The target is the bacterial divalent-cation tolerance protein CutA.

Target sequence: MNDPLLVLTTYPDQEGAERLAAELVRARLAACVNVLPAVRSFYLWEGRENSGTEHQLFIKTRDALYPQVESAILDAHPYELPEIIATTISRGLPGYLNWIESSTS

Starting nanobody, numbered sequentially along the chain: EVQLVESGGGLVQAGGSLRLSCAASGSYIISHRTGWYRQAPGKQRVVVASISKKGFTYYSNSVKGRFTISRDNAKNTVYLQMNSLKPEDTAVYYCWLRDSDRENYWGQGTQVTVSS

All structures and binding effects here are model predictions, so experiments might show something different.

The Lys54Tyr variant is predicted to bind far less well than the template, the best design so far, which at this point is the starting nanobody. In the binder's CDR2, Lys54 lies near the target's Arg26, another positive charge. Removing that pairing might seem helpful, yet with tyrosine the complex has no reliable arrangement. The contacts do not explain why, and the template keeps its lysine.

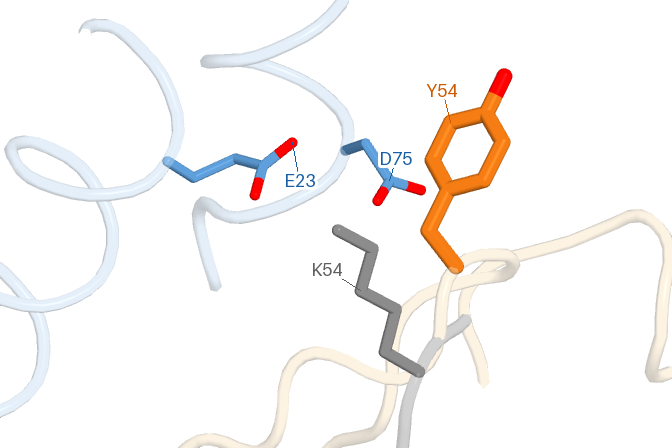
Lys54Tyr is shown near target Glu23 and Asp75, with the old side chain in gray, the new one in orange and target residues in blue. Each close-up shows one of several predicted models, with close polar atoms joined by dashes; only those that persist from model to model count as bonds in the text.

The predicted outcome of Arg33Tyr is a large loss of binding. Arg33, in CDR1, rests against target Ala76 and His77 and hydrogen bonds to the backbone from Asp75 to His77, where a helix ends. The tyrosine variant cannot be placed with confidence, perhaps because a broad, rigid ring fits this spot poorly.

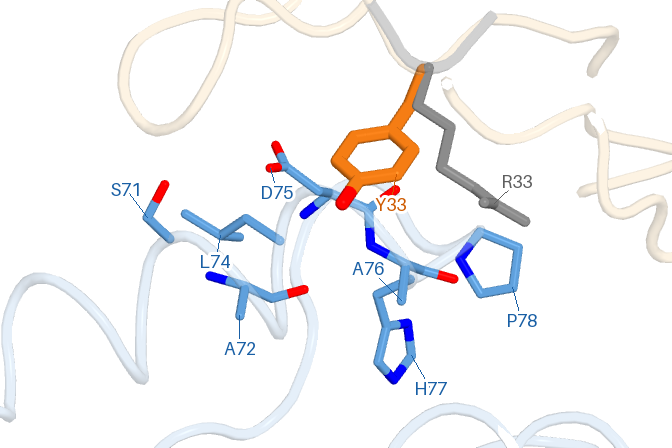
Arg33Tyr is laid onto the template's pose beside target Asp75, Ala76 and His77.

For Tyr58Arg, the forecast is severely impaired binding. The CDR2 tyrosine lies against Pro12, Asp13 and Pro78 in the target's loops, and with arginine the binding mode becomes uncertain. Prolines pair well with aromatic faces, which a flexible, charged side chain probably struggles to replace.

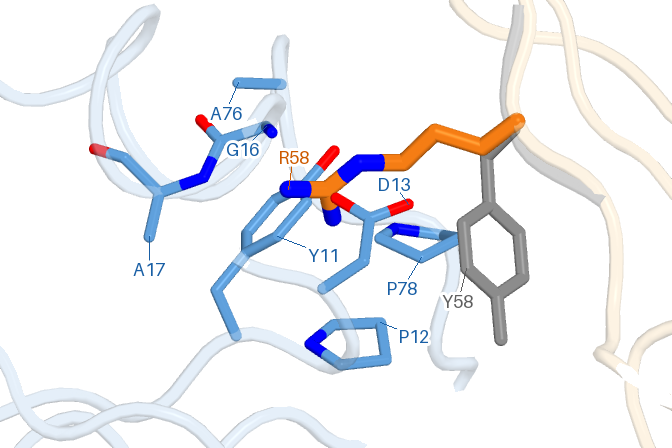
Tyr58Arg is superimposed on the template's pose near target Pro12, Asp13 and Pro78.

The Asn104Val variant's predicted binding parallels the template's. Asn104, in CDR3, only grazes target Glu80. Valine sits more firmly against it, but the binder's Arg98 loses a hydrogen bond to the backbone of target Tyr79. These changes may offset each other, and the edit is not kept.

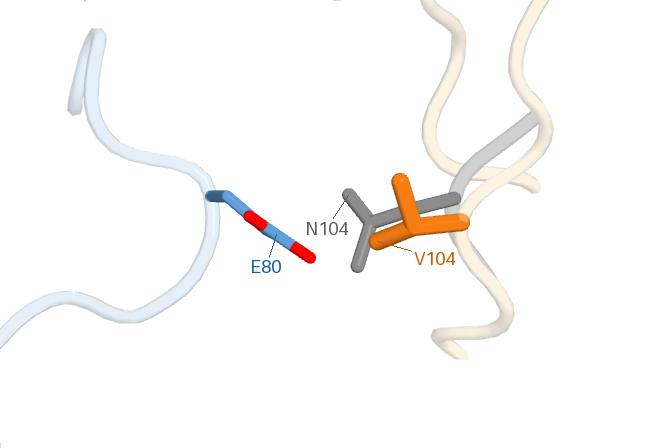
Asn104Val is shown next to target Glu80.

The expected result of Ser52Asp is no real change in binding. Serine and aspartate at this CDR2 position both make only glancing contact with target Asp75, which may be why the added negative charge costs little. Ser52 stays.

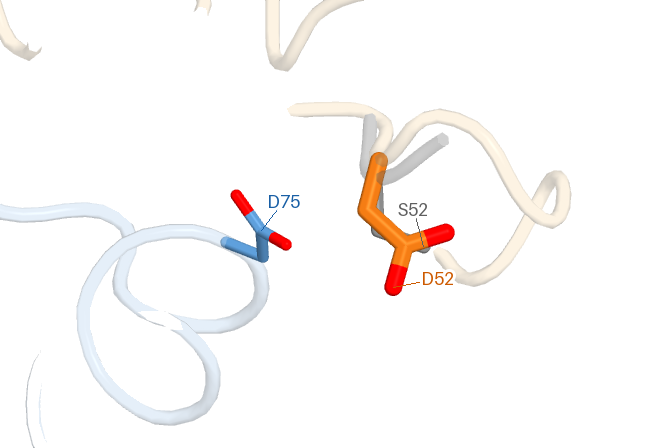
Ser52Asp is shown beside target Asp75.

Ser50Gly with Phe56Met, both in CDR2, is a probable wash for predicted binding. Glycine gives up a faint contact with target Pro78, while methionine takes over phenylalanine's place against target Arg19. Elsewhere, gains such as a hydrogen bond from the binder's Thr57 backbone to Arg19 come with losses such as Arg33's bond to target Ala76. The separate effects of the edits are unknown, and neither is kept.

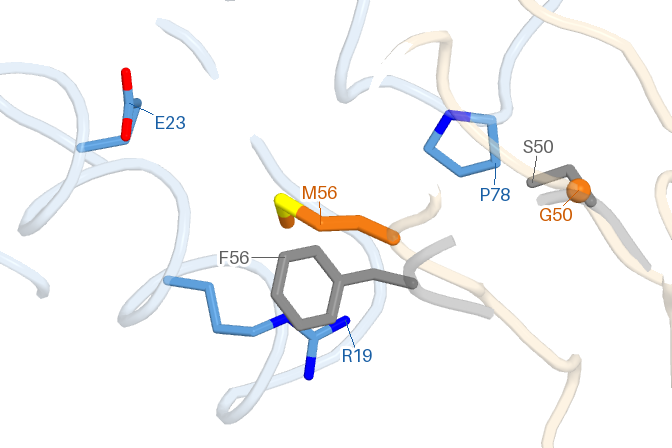
Ser50Gly and Phe56Met are shown with target Arg19, Glu23 and Pro78.

The Phe56Ser variant is predicted to underperform the template. Phenylalanine leans on target Arg19, a helix residue whose long side chain offers a surface to pack against. Serine is probably too small and polar to cover it, and the model finds no dependable placement for this binder.

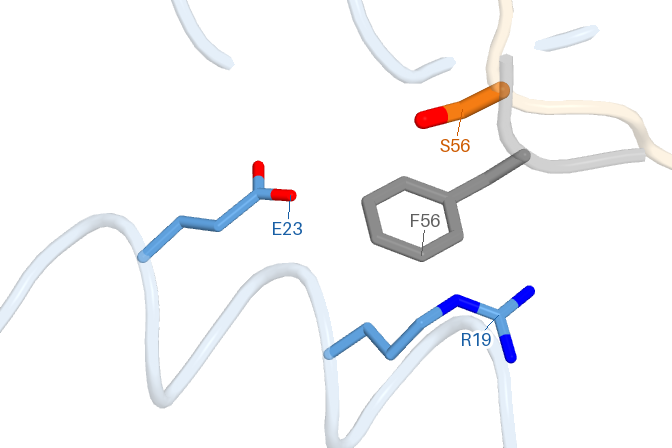
Phe56Ser is shown near target Arg19 and Glu23.

The computed outcome of Phe56Trp is a gain in binding. Tryptophan keeps the contact with target Arg19 and extends to Leu20, Glu23 and Ala76, while the binder's Ser52 settles against target Asp75. The larger ring system appears to bridge the two helical stretches, covering surface that phenylalanine leaves open. This variant becomes the template.

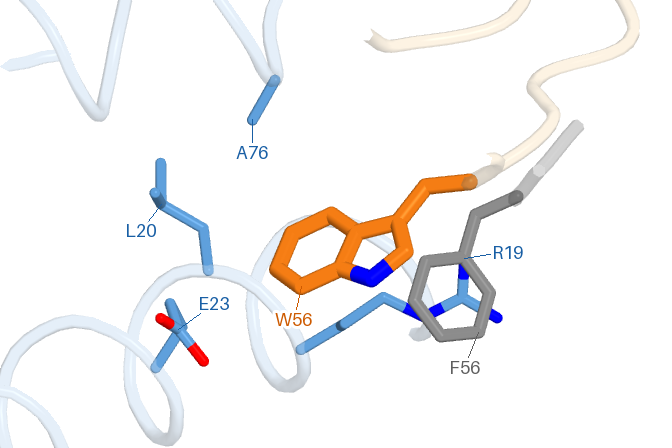
Phe56Trp is shown with target Arg19, Leu20, Glu23 and Ala76.

For Arg33Leu, the forecast is greatly improved binding. Leucine still nestles against target Asp75, Ala76 and His77, though it cannot make arginine's hydrogen bonds to their backbone. The binder's Ser50 now presses on target Pro78, and Lys53 trades a backbone hydrogen bond to target Asp75 for a salt bridge, while Ser52 loosens its contact there.

Those arginine bonds are evidently dispensable in the model. A compact nonpolar side chain may fill the space without the cost of burying a charge or accommodating tyrosine's ring. Leu33 joins Trp56 in the template.

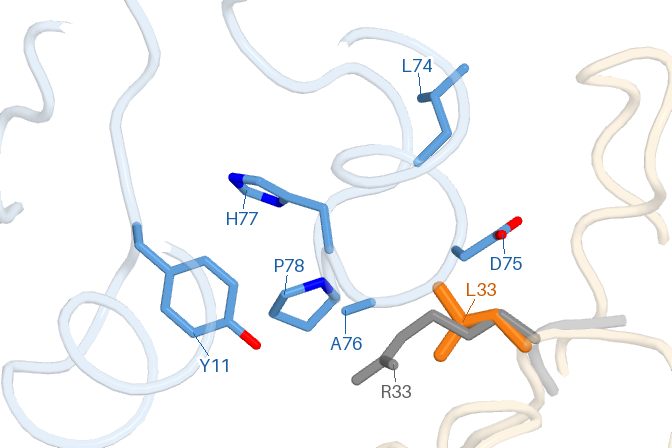
Arg33Leu is shown against target Asp75, Ala76, His77 and Pro78.

The variant combining Leu33Asp and Arg98Ala is predicted to fall far short of the template. In CDR3, Arg98 touches target Leu74 and hydrogen bonds to the backbone of Leu74, His77 and Tyr79. Alanine cannot supply those bonds, and aspartate puts a negative charge where leucine meets target Asp75. Either edit could account for the lack of a credible complex.

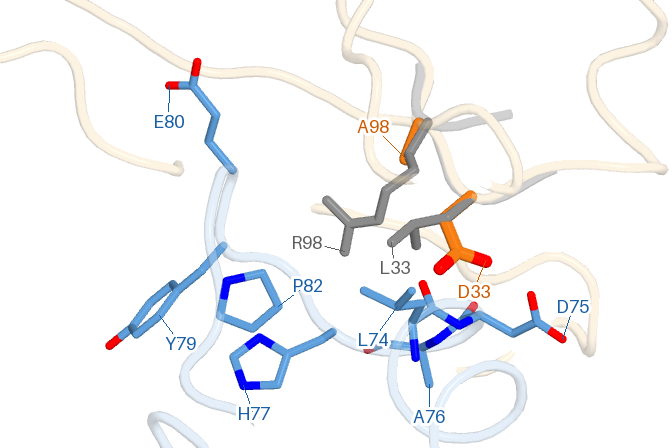
Leu33Asp and Arg98Ala are laid onto the template's pose near target Leu74, Asp75, His77 and Tyr79.

The modelled outcome of Tyr58Arg with Arg102Pro is a large loss of binding. Arg58 retains tyrosine's partners, reaches target Tyr11 and forms a salt bridge with target Asp13. In CDR3, proline keeps Arg102's contact with target Leu74 but drops its salt bridge to Glu70. The binder's Lys53 and Lys54 gain contacts, while its Val47 and Ser50 slip away from target Tyr79 and Pro78. Tyr58Arg has already done badly alone, so proline need not be the cause, and the new salt bridge does not rescue the pair.

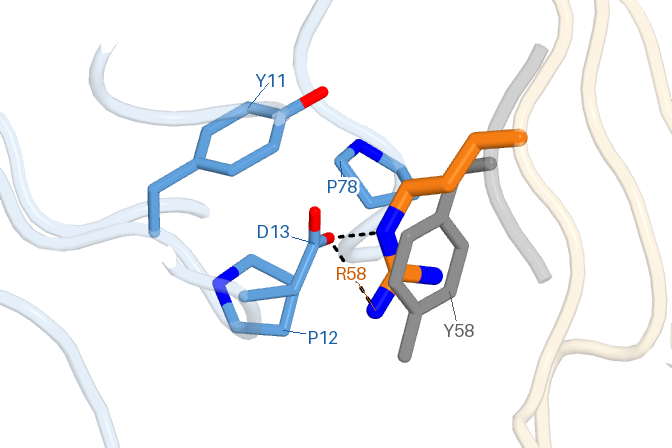
Tyr58Arg is shown with target Tyr11, Pro12, Asp13 and Pro78.

Arg102His alone brings a probable improvement in predicted binding. Histidine gives up the salt bridge with target Glu70, stays against Leu74, and adds contact with Ser71 and a hydrogen bond to Asp75. A short polar ring seated on this helix may be worth more than a charge pair at the end of a flexible side chain. His102 is carried forward.

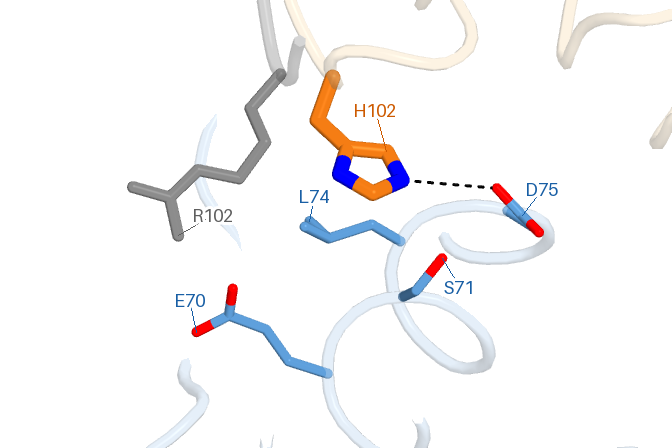
Arg102His is shown beside target Glu70, Ser71, Leu74 and Asp75.

The Ile30Ser variant is expected to bind about as well as the template. Neither side chain at this CDR1 position makes lasting contact with the target, consistent with the small effect of swapping a nonpolar residue for a polar one. Ile30 stays.

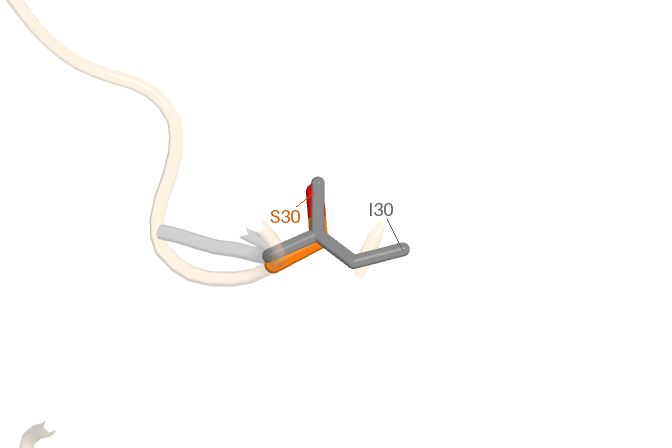
Ile30Ser is shown with no target residue close enough to be drawn.

The predicted result of Ser50Ala with Tyr58Met is a steep drop in binding. Alanine, like serine, just brushes target Pro78. Methionine touches target Tyr11 and Pro78 but abandons Pro12 and Asp13, and the binder's Trp56 loses contact with target Leu20. The missing ring at position 58 is the likelier cause, though the pair does not isolate it.

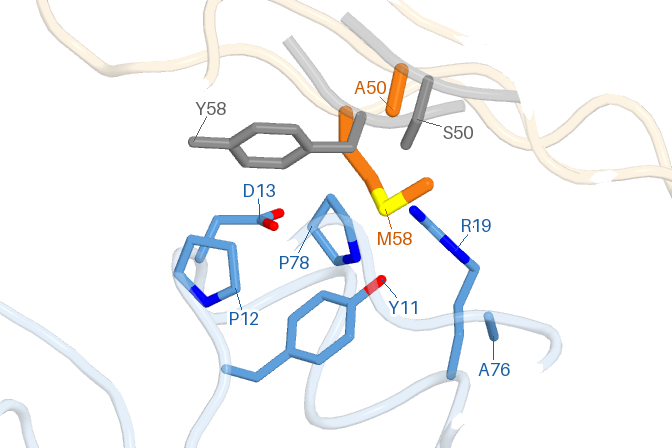
Ser50Ala and Tyr58Met are shown with target Tyr11, Pro12, Asp13 and Pro78.

For Ser50Ile, the forecast is sharply impaired binding. Serine's contact with target Pro78 is slight, which might suggest a gap to fill, but isoleucine leaves the binder without a convincing position on the target. There may simply be no room for a bulky, branched side chain.

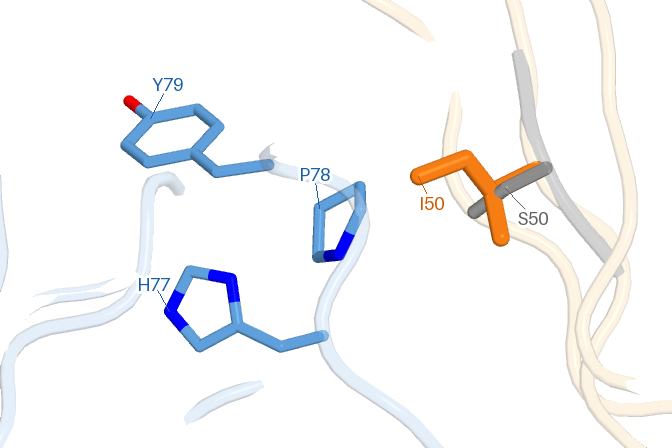
Ser50Ile is superimposed on the template's pose near target His77, Pro78 and Tyr79.

The variant carrying His32Ser and Ser52Asn is predicted to outperform the template. Position 32, in CDR1, has no persistent target contact before or after. Whereas Ser52 only skims target Asp75 and Ala76, asparagine hydrogen bonds to the Asp75 backbone, although the binder's Leu33 loses touch with that residue. An amide can donate such a bond where the earlier aspartate cannot, making Asn52 a plausible contributor, but an indirect effect of Ser32 remains possible. Both edits enter the template.

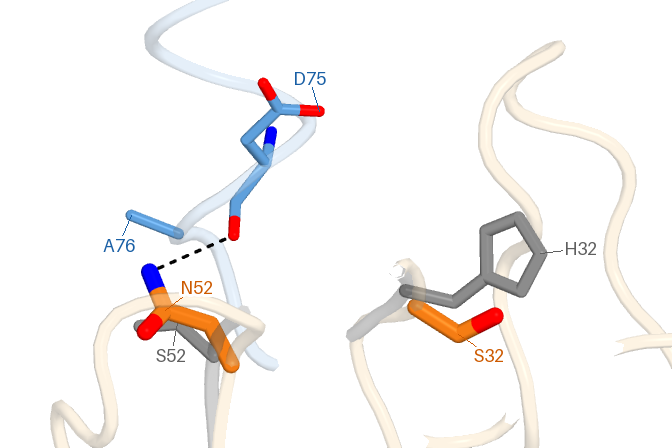
His32Ser and Ser52Asn are shown with target Asp75 and Ala76.

The computed outcome of Tyr58Phe is essentially unchanged binding. Phenylalanine preserves the contacts with target Pro12, Asp13 and Pro78, suggesting that the ring does the work and the hydroxyl matters little. The template retains tyrosine.

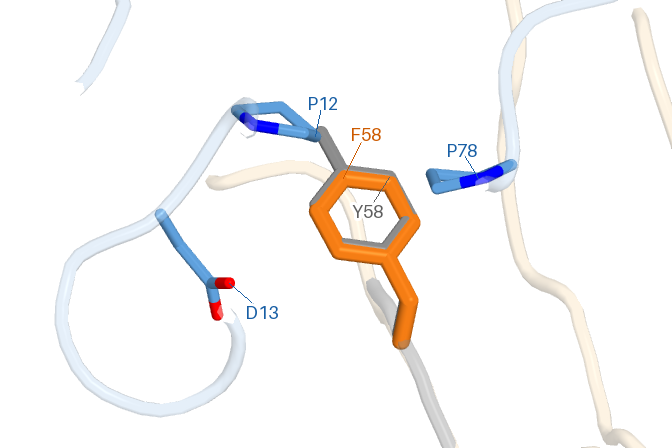
Tyr58Phe is shown against target Pro12, Asp13 and Pro78.

Trp56Leu is forecast to impair binding heavily. Tryptophan spans target Arg19, Leu20, Glu23 and Ala76, and with leucine no well-defined complex emerges. Being nonpolar is apparently not enough here, and tryptophan's broad, flat shape probably matters.

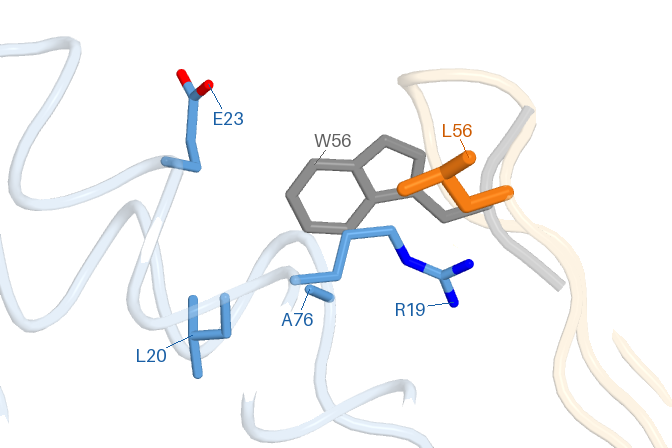
Trp56Leu is laid onto the template's pose beside target Arg19, Leu20, Glu23 and Ala76.

The variant with Ser50Arg and Tyr58Val is predicted to trail the template by a wide margin. It puts a long, charged side chain where serine sits by target Pro78 and removes the ring lying against Pro12, Asp13 and Pro78. No trustworthy arrangement results. Crowding at position 50 and lost packing at 58 both fit the earlier variants, but their shares cannot be separated.

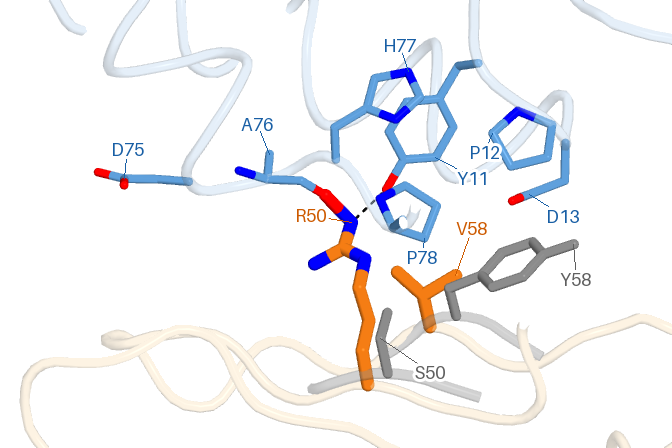
Ser50Arg and Tyr58Val are superimposed on the template's pose near target Pro12, Asp13 and Pro78.

The best design overall carries His32Ser, Arg33Leu, Ser52Asn, Phe56Trp and Arg102His. It is predicted to bind far better than the starting nanobody, with a confidently modelled interface.

Final sequence: EVQLVESGGGLVQAGGSLRLSCAASGSYIISSLTGWYRQAPGKQRVVVASINKKGWTYYSNSVKGRFTISRDNAKNTVYLQMNSLKPEDTAVYYCWLRDSDHENYWGQGTQVTVSS

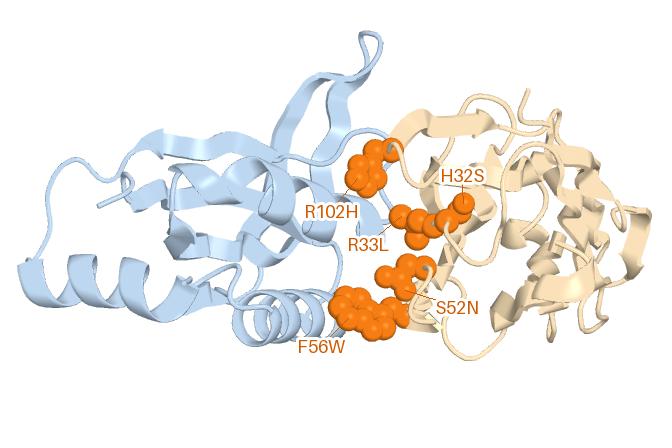
The whole final complex is shown with the target in pale blue, the binder in pale orange and the side chains that differ from the start as orange spheres.

On CutA, the predictions favor a binder that grips the helix end and loop from target Leu74 to Glu80, with aromatic rings covering the neighboring surface. Binder position 56 does best with tryptophan across target Arg19, Leu20, Glu23 and Ala76, and position 58 with tyrosine or phenylalanine against target Pro12 and Pro78. Position 33 favors compact, nonpolar leucine by target His77, and position 102 favors histidine on the helix. Around target Asp75, the binder's His102 bonds to the residue, Lys53 supplies a salt bridge, and Asn52, introduced only together with Ser32, bonds to the backbone.

The modelled interface also retains the binder's Arg98 and Tyr37, which hydrogen bond to the target's backbone in this stretch, and Lys54, which pairs with target Glu23 in the final complex. Framework residues Gly42, Gln44, Val47 and Trp106 add contacts, though no variant tests them.

The predictions argue against bulk at binder position 50, tyrosine at 33 or 54, serine or leucine at 56, and losing the ring at 58. They also disfavor aspartate at 33 combined with alanine at 98. Across these variants, a side chain whose shape suits the local surface appears to count for more than an added salt bridge.